Biochemist: How does a nanobody grip a surface where exposed aromatic rings sit among acidic and basic side chains? It has to cover the greasy parts without stranding the charges. The target is an S1 motif domain-containing protein from Planctomycetota.

Target sequence: MIGPGGKTIRGIQEDEGVTIDVEEDGLVTIAGADEASVKRALARVEALTASVQVGRIYQGTVTSVKDFGAFVEILPGKDGLCHISELADQYVSSVSDVCRVGDTMMVKVIAVDEHDRVKLSRRAAMREAATAGKDDGAP

Starting nanobody: EVQLQASGGGLVQAGGSLRLSCAASRSISEFMYMGWYRQAPGKQRELVASIVFGDDAYYPDSVKGRFAISRDNAENTVYLQMNSLKPEDTAVYYCNTAANRKSTFWGQGTQVTVSS

Here is the predicted structure of the unmutated complex.
């Protein structure tokens, strides 16, 4: 989703009515007429700069359904592919039987490559969430 | 726009092997997903092999151990090696790729016929 040259930053400035300045060291300065607008812009900028972490579970939104899997947005402007083999613990014959565009789902990041392409697993997230509510056997 | 050209199909006796090729008009390193599907007459299209970046391959149980997907970035080509072929593998085989959620591409199919 993030386009070349800071197109997304300009969108935030326009949408929220703020000025955003990004320094070479990564410092971001946001200025606006009121605190609410600045806070909204800050939250959007922080989401854009957040890195995807392998092993972390996110609540994502399905943005596209294909024969081979679902694309799921896990952070604003960042999506990954949840392959059909990773959509459920059970056999899935069609991705559309499990989800549709706009659905939310818990997905685990199982890989990120050198081009920041993200591989997701709903199956792994479901298994981990089921065991996370039971702390009896592990630290 | 991406053009995909699948080739290598044909008639083979049961137990035999075929290697399918899917040549892309652009660098295949641009794609996060590459896969092979097949469709037999009267049946739904089914995935038989895929690679998501990092060369992790996936196969359904029906072909696991018999089919192998690979890629050659220098030749912009994805391959499907099919071994120990069975009559039930008879189908039109298609390759596809995805660069992102909005850019997916399909090749024309190549017929594989396995005689008993």
């Amino acid at each position: 989703m993030i386009g070349p040259g800071g197109k997304t930053i300009r969108g935030i400035q326009e949408d929220e009515g703020v000025t955003i300045d990004v320094e070479e060291d990564g410092l971001v300065t946001i200025a606006g007429a009121d605190e609410a607008s600045v806070k909204r812009a800050l939250a959007r900028v922080e989401a854009l700069t957040a890195s995807v972490q392998v092993g972390r579970i996110y609540q994502g939104t399905v943005t596209s359904v294909k024969d081979f899997g679902a694309f799921v947005e896990i952070l604003p402007g960042k999506d990954g592919l949840c392959h059909i083999s990773e959509l459920a613990d059970q056999y899935v014959s069609s991705v559309s039987d499990v989800c549709r565009v706009g659905d939310t789902m818990m997905v685990k990041v199982i890989a990120v490559d050198e081009h920041d392409r993200v591989k997701l697993s709903r199956r792994a997230a479901m298994r981990e969430a089921a065991t996370a509510g039971k702390d009896d056997g592990a630290p | 726009e991406v053009q995909l050209q699948a080739s290598g199909g044909g008639l083979v006796q049961a137990g035999g092997s075929l290697r399918l090729s899917c040549a892309a008009s652009r660098s295949i390193s641009e794609f996060m997903y590459m896969g092979w599907y097949r469709q037999a007459p009267g049946k739904q299209r089914e995935l038989v092999a895929s690679i998501v970046f990092g060369d992790d391959a996936y196969y359904p149980d029906s072909v696991k151990g018999r089919f192998a997907i690979s890629r050659d970035n220098a030749e912009n080509t994805v391959y499907l090696q099919m071994n120990s072929l069975k009559p039930e593998d008879t189908a039109v085989y298609y390759c596809n790729t995805a660069a992102n959620r909005k850019s997916t591409f399909w090749g024309q199919g190549t017929q594989v016929t396995v005689s008993s």

Structural biologist: Every structure here is a prediction, and each effect on binding is computed from the modelled interface rather than measured. Numbering runs sequentially along each chain, with no antibody scheme.

Biochemist: Take E30D/Y58T/R101H. The binder's CDR1 Glu30 grazes target Arg117, and CDR2 Tyr58 lies against target His83 and Ser85. CDR3 Arg101 touches target Ser64 and Phe71, makes a backbone hydrogen bond to Lys66 and salt-bridges Asp79.

Structural biologist: The predicted effect is neutral, so the starting design stays. Asp30 gains a backbone bond to Arg117 as binder Ser29 loses one, Thr58 keeps only His83, and His101 leaves Ser64 and hydrogen-bonds Asp79. Gains and losses may cancel.

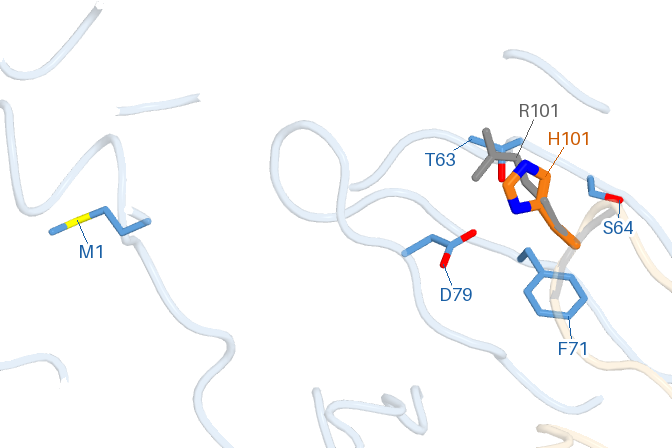
R101H near target Ser64, Phe71 and Asp79, with the old side chain gray, the new one orange and target residues blue. The close-ups each come from a single predicted structure, whose polar contacts are dashed; a bond that most other predictions lack is treated as absent in the text.

Biochemist: And Y33G/F53L/R101I? Besides replacing Arg101, it changes CDR1 Tyr33, on target Phe68 and His83, and CDR2 Phe53, which covers target Ala111 to Asp113 and Arg117 to Lys119.

Structural biologist: This variant is expected to hurt badly, and no reliable complex emerges. Removing two rings and a salt bridge together probably costs too much.

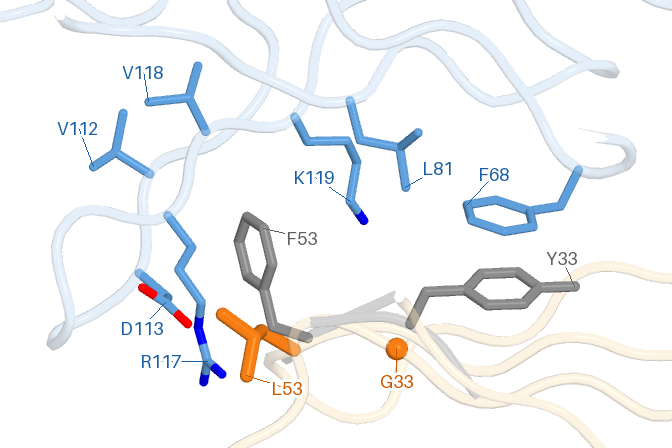
F53L and Y33G laid onto the earlier pose, near target Phe68, Arg117 and Lys119.

Biochemist: What about S50E/Y58F/N96H? CDR2 Ser50 hydrogen-bonds target His83, which Tyr58 also touches, and CDR3 Asn96 skims target Phe68.

Structural biologist: The prediction hardly moves, and nothing is kept. Glu50 preserves the bond and rests on His83, perhaps offsetting lost contacts, including that of position 58 with Ser85. His96 stays marginal.

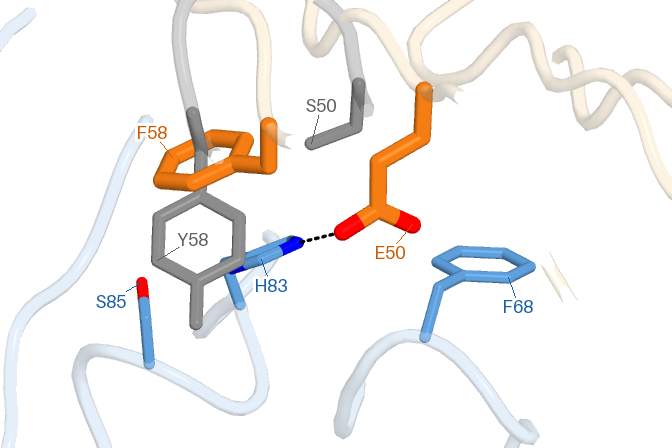
Y58F and S50E with target Phe68, His83 and Ser85.

Biochemist: In V52W/Y58Q/N100M, Tyr58 changes alongside CDR2 Val52, which contacts target Lys119, and CDR3 Asn100, which just reaches target Phe71.

Structural biologist: The predicted effect is negative, and the binder's placement becomes uncertain. Tryptophan may be too bulky there, though the other mutations could be responsible.

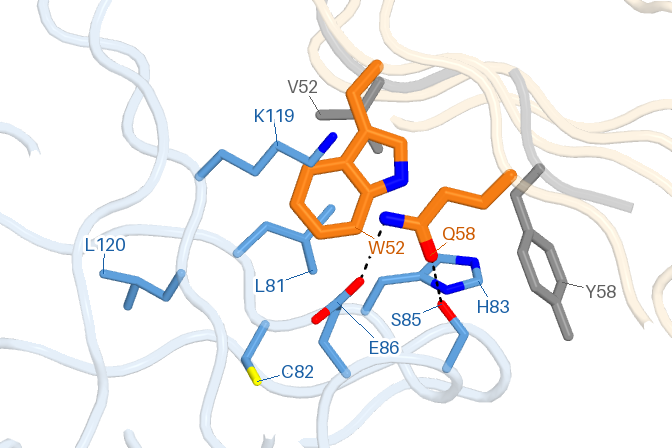
V52W and Y58Q near target Leu81, His83, Ser85 and Lys119.

Biochemist: What of M32I alone? CDR1 Met32 sits against target Phe71, Leu81 and Arg117.

Structural biologist: It is expected to help, and becomes the running best. Ile32 has the same partners, so I infer that a stiffer, branched side chain fits this largely hydrophobic patch better.

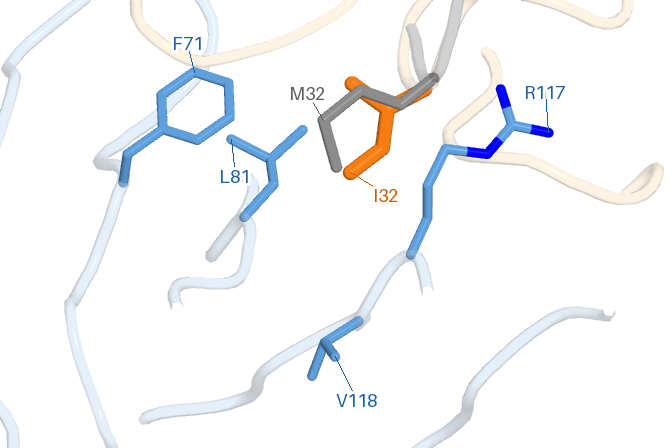
M32I against target Phe71, Leu81 and Arg117.

Biochemist: Then F53Q? The binder's ring spans the target stretches around Val112 and Val118, with a backbone hydrogen bond to Lys119.

Structural biologist: That is expected to hurt. Gln53 keeps the bond but loses the packing, and new contacts from binder Tyr58 do not compensate. The position appears to want a nonpolar side chain.

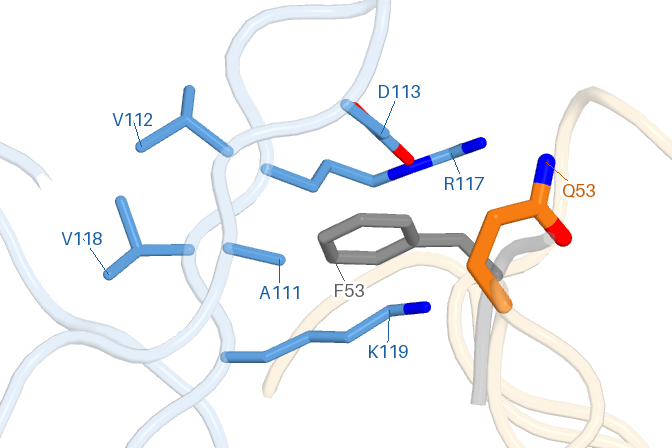
F53Q beside target Val112, Asp113, Arg117 and Lys119.

Biochemist: S50H puts a ring where the binder's serine bonds to target His83.

Structural biologist: No real change is predicted, so serine stays. His50 holds the bond and adds packing on His83, while binder Tyr33 loses its own contact there, possibly an even trade.

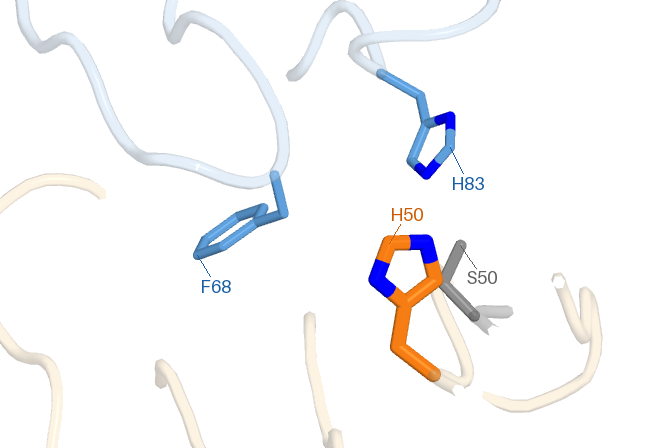
S50H with target Phe68 and His83.

Biochemist: And N100D, where the binder's asparagine only brushes target Phe71?

Structural biologist: Here the predicted effect is negative. Asp100 is equally peripheral, so its contacts offer no explanation. Elsewhere, binder Phe31 loses a backbone bond to target Arg117, and Phe53 loses target Val112.

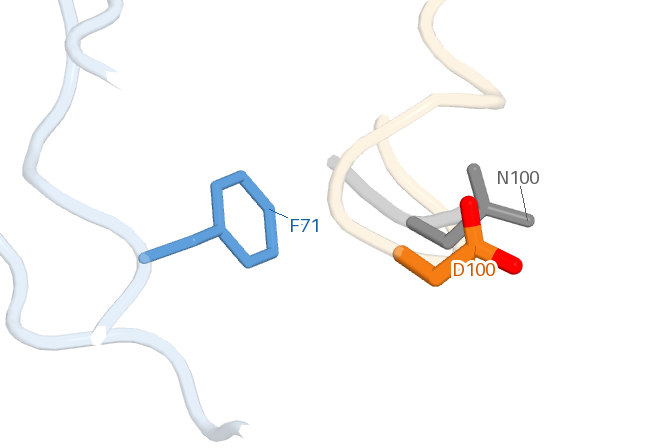
N100D near target Phe71.

Biochemist: I32K/Y58R/R101G alters the binder residues facing target Leu81, Ser85 and Asp79, respectively. What happens?

Structural biologist: A strongly negative effect is predicted, without a trustworthy pose. A charge on the hydrophobic patch and a missing salt bridge are both plausible causes.

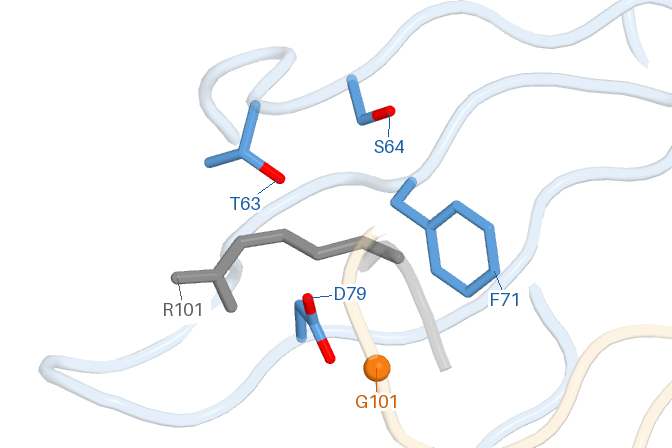
R101G laid onto the earlier pose, near target Ser64, Phe71 and Asp79.

Biochemist: How about F31G/V52I/Y58L? CDR1 Phe31 bonds through its backbone to target Arg117, Val52 now meets target Leu81, His83 and Lys119, and Tyr58 still touches His83 and Ser85.

Structural biologist: The combination is expected to hurt greatly, and its geometry is unresolved. Glycine might loosen CDR1, or the CDR2 replacements might fit poorly.

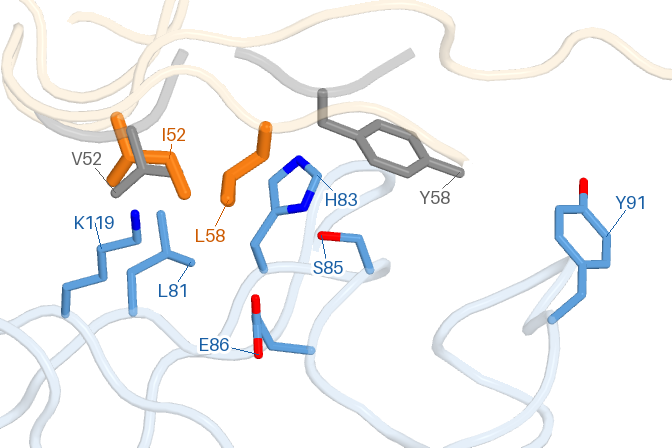
V52I and Y58L near target His83, Ser85, Tyr91 and Lys119.

Biochemist: Does D55G matter? The binder's CDR2 Asp55 has no lasting target contact.

Structural biologist: It comes out about level in the prediction and is not retained. Gly55 scarcely reaches target Lys119, consistent with a position on the rim.

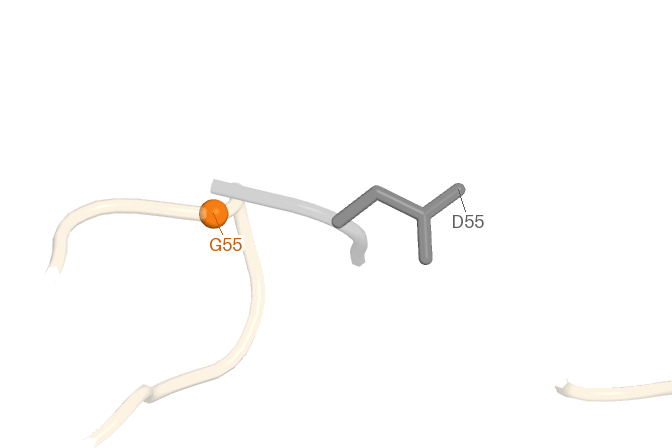
D55G, with no target residue close enough to draw.

Biochemist: Consider S29L/Y33N/D56N. CDR1 Ser29 has a backbone bond to target Arg117, Tyr33 covers target Phe68, Leu81 and His83, and CDR2 Asp56 salt-bridges target Lys119.

Structural biologist: The predicted effect is positive, and all three join Ile32 in the running best. Leu29 keeps the backbone bond, Asn33 touches Phe68 and hydrogen-bonds His83, and Asn56 hydrogen-bonds Lys119. Binder Tyr58 leaves His83 and gains target Ile84 and Tyr91. That rearrangement may be the benefit, but no single mutation can be credited.

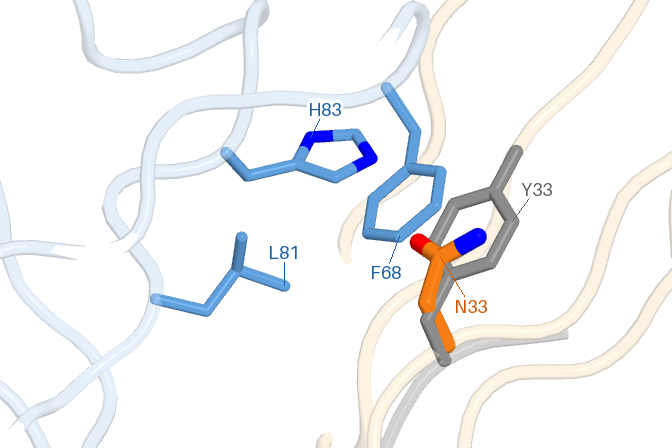
Y33N with target Phe68, Leu81 and His83.

Biochemist: From there, N33T/Y58V/N100S? It replaces that Asn33, the peripheral Asn100, and Tyr58, which now also hydrogen-bonds target Tyr91 and the backbone of Val92.

Structural biologist: It is expected to hurt severely, leaving no dependable pose. Valine cannot supply tyrosine's reach or hydroxyl, a likely cost, although Thr33 or Ser100 could contribute.

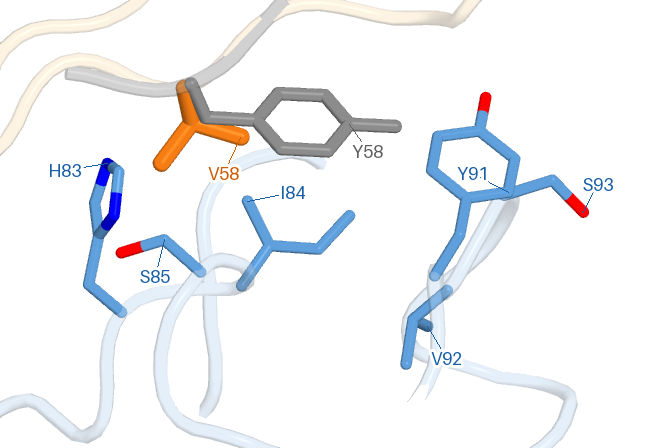
Y58V laid onto the earlier pose, near target Ile84, Ser85, Tyr91 and Val92.

Biochemist: What does T104E do? In the running best, CDR3 Thr104 has no consistent partner.

Structural biologist: Its predicted effect is positive, and it is carried forward. Glu104 forms a salt bridge with target Lys66, so the gain probably comes from a longer, acidic side chain reaching that charge.

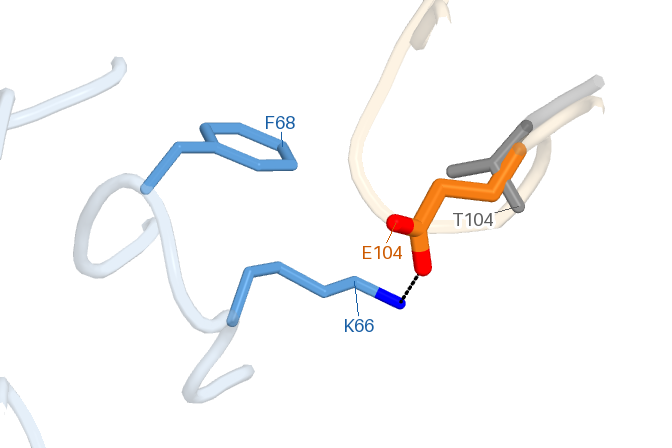
T104E with target Lys66 and Phe68.

Biochemist: And F53I/A57T/A99R? Binder Phe53 lies over target Asp113 and Arg117 to Lys119, CDR2 Ala57 grazes target His83 and Ser85, and CDR3 Ala99 makes no stable contact.

Structural biologist: Together they are expected to help, giving a new running best. Ile53 retains Arg117 and Lys119, including the backbone bond, while Thr57 stays marginal and Arg99 finds no steady partner. The contacts do not explain the gain.

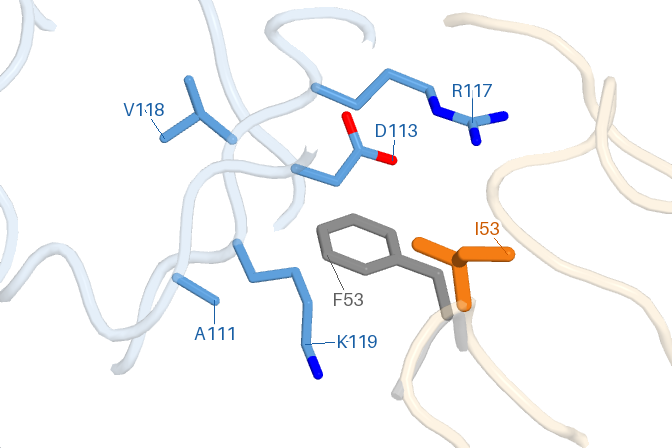
F53I beside target Asp113, Arg117 and Lys119.

Biochemist: What about N33L? At this stage, binder Asn33 simply rests against target Phe68.

Structural biologist: The predicted effect is large and negative. Leu33 still touches Phe68, so the cause is unclear. Perhaps the spot prefers a polar group, which both asparagine and the original tyrosine carry.

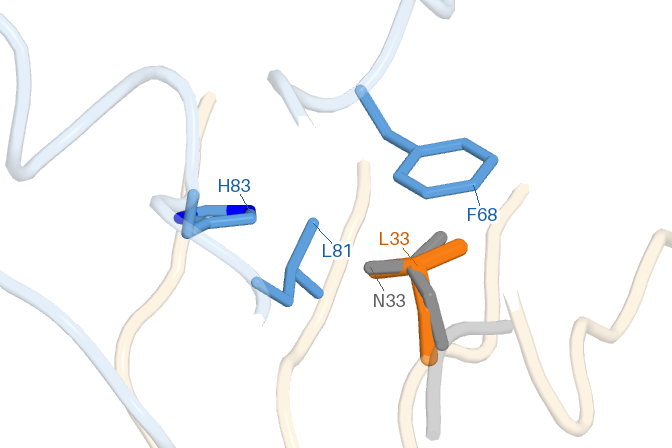
N33L with target Phe68, Leu81 and His83.

Biochemist: I53V trims the binder side chain lying on target Arg117 and Lys119.

Structural biologist: Predicted binding is essentially unchanged, and isoleucine stays. Val53 loses Arg117 but keeps its packing and backbone bond with Lys119, suggesting that a small hydrophobic group suffices.

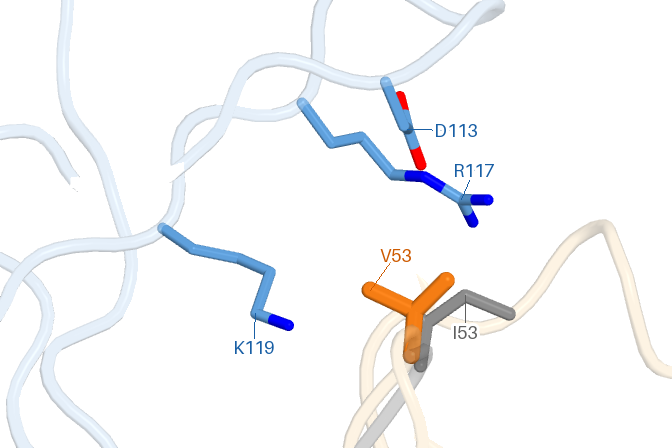
I53V near target Asp113, Arg117 and Lys119.

Biochemist: And Y59F? The binder's CDR2 Tyr59 makes only glancing contact with target Tyr91.

Structural biologist: It is expected neither to help nor to hurt, and is left out. Phe59 is just as marginal, so the hydroxyl seems to contribute little.

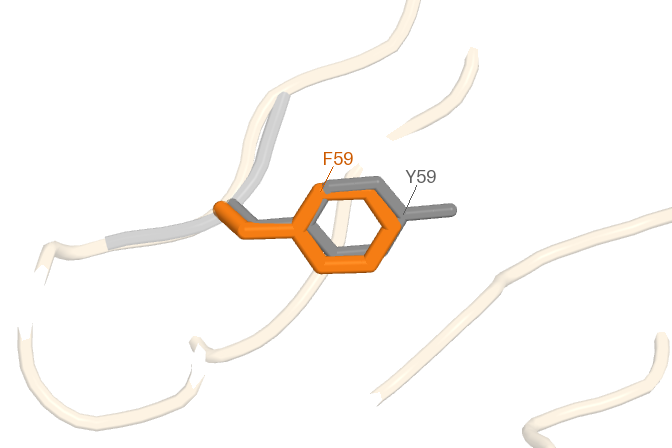
Y59F, with no target residue near enough to show.

Biochemist: Which design is best overall, then?

Structural biologist: The one carrying S29L/M32I/Y33N/F53I/D56N/A57T/A99R/T104E. It is predicted to be far better than the start, with a confidently modelled interface.

Final sequence: EVQLQASGGGLVQAGGSLRLSCAASRSILEFINMGWYRQAPGKQRELVASIVIGDNTYYPDSVKGRFAISRDNAENTVYLQMNSLKPEDTAVYYCNTARNRKSEFWGQGTQVTVSS

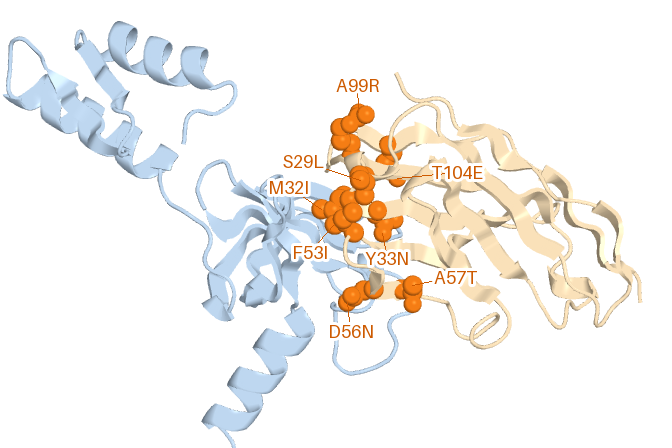
The whole final complex, with the target pale blue, the binder pale orange and side chains that differ from the start as orange spheres.

Biochemist: So what does this target want from a binder?

Structural biologist: The predictions favor hydrophobic side chains at two binder positions: isoleucine at 32, against target Phe71 and Leu81, and isoleucine or valine at 53, along target Lys119. They favor asparagine at 33, beside target Phe68, and glutamate at 104, paired with target Lys66.

The best model also keeps binder Tyr58 against target Tyr91 and binder Arg101 paired with target Asp79, though neither is changed alone, and both are replaced in one neutral variant. CDR1 backbone bonds hold target Arg117, and binder position 50 accepts several hydrogen-bonding partners for target His83.

In the binder, the predictions argue against leucine at 33, glutamine at 53 and aspartate at 100, and generally against stripping several packing side chains at once.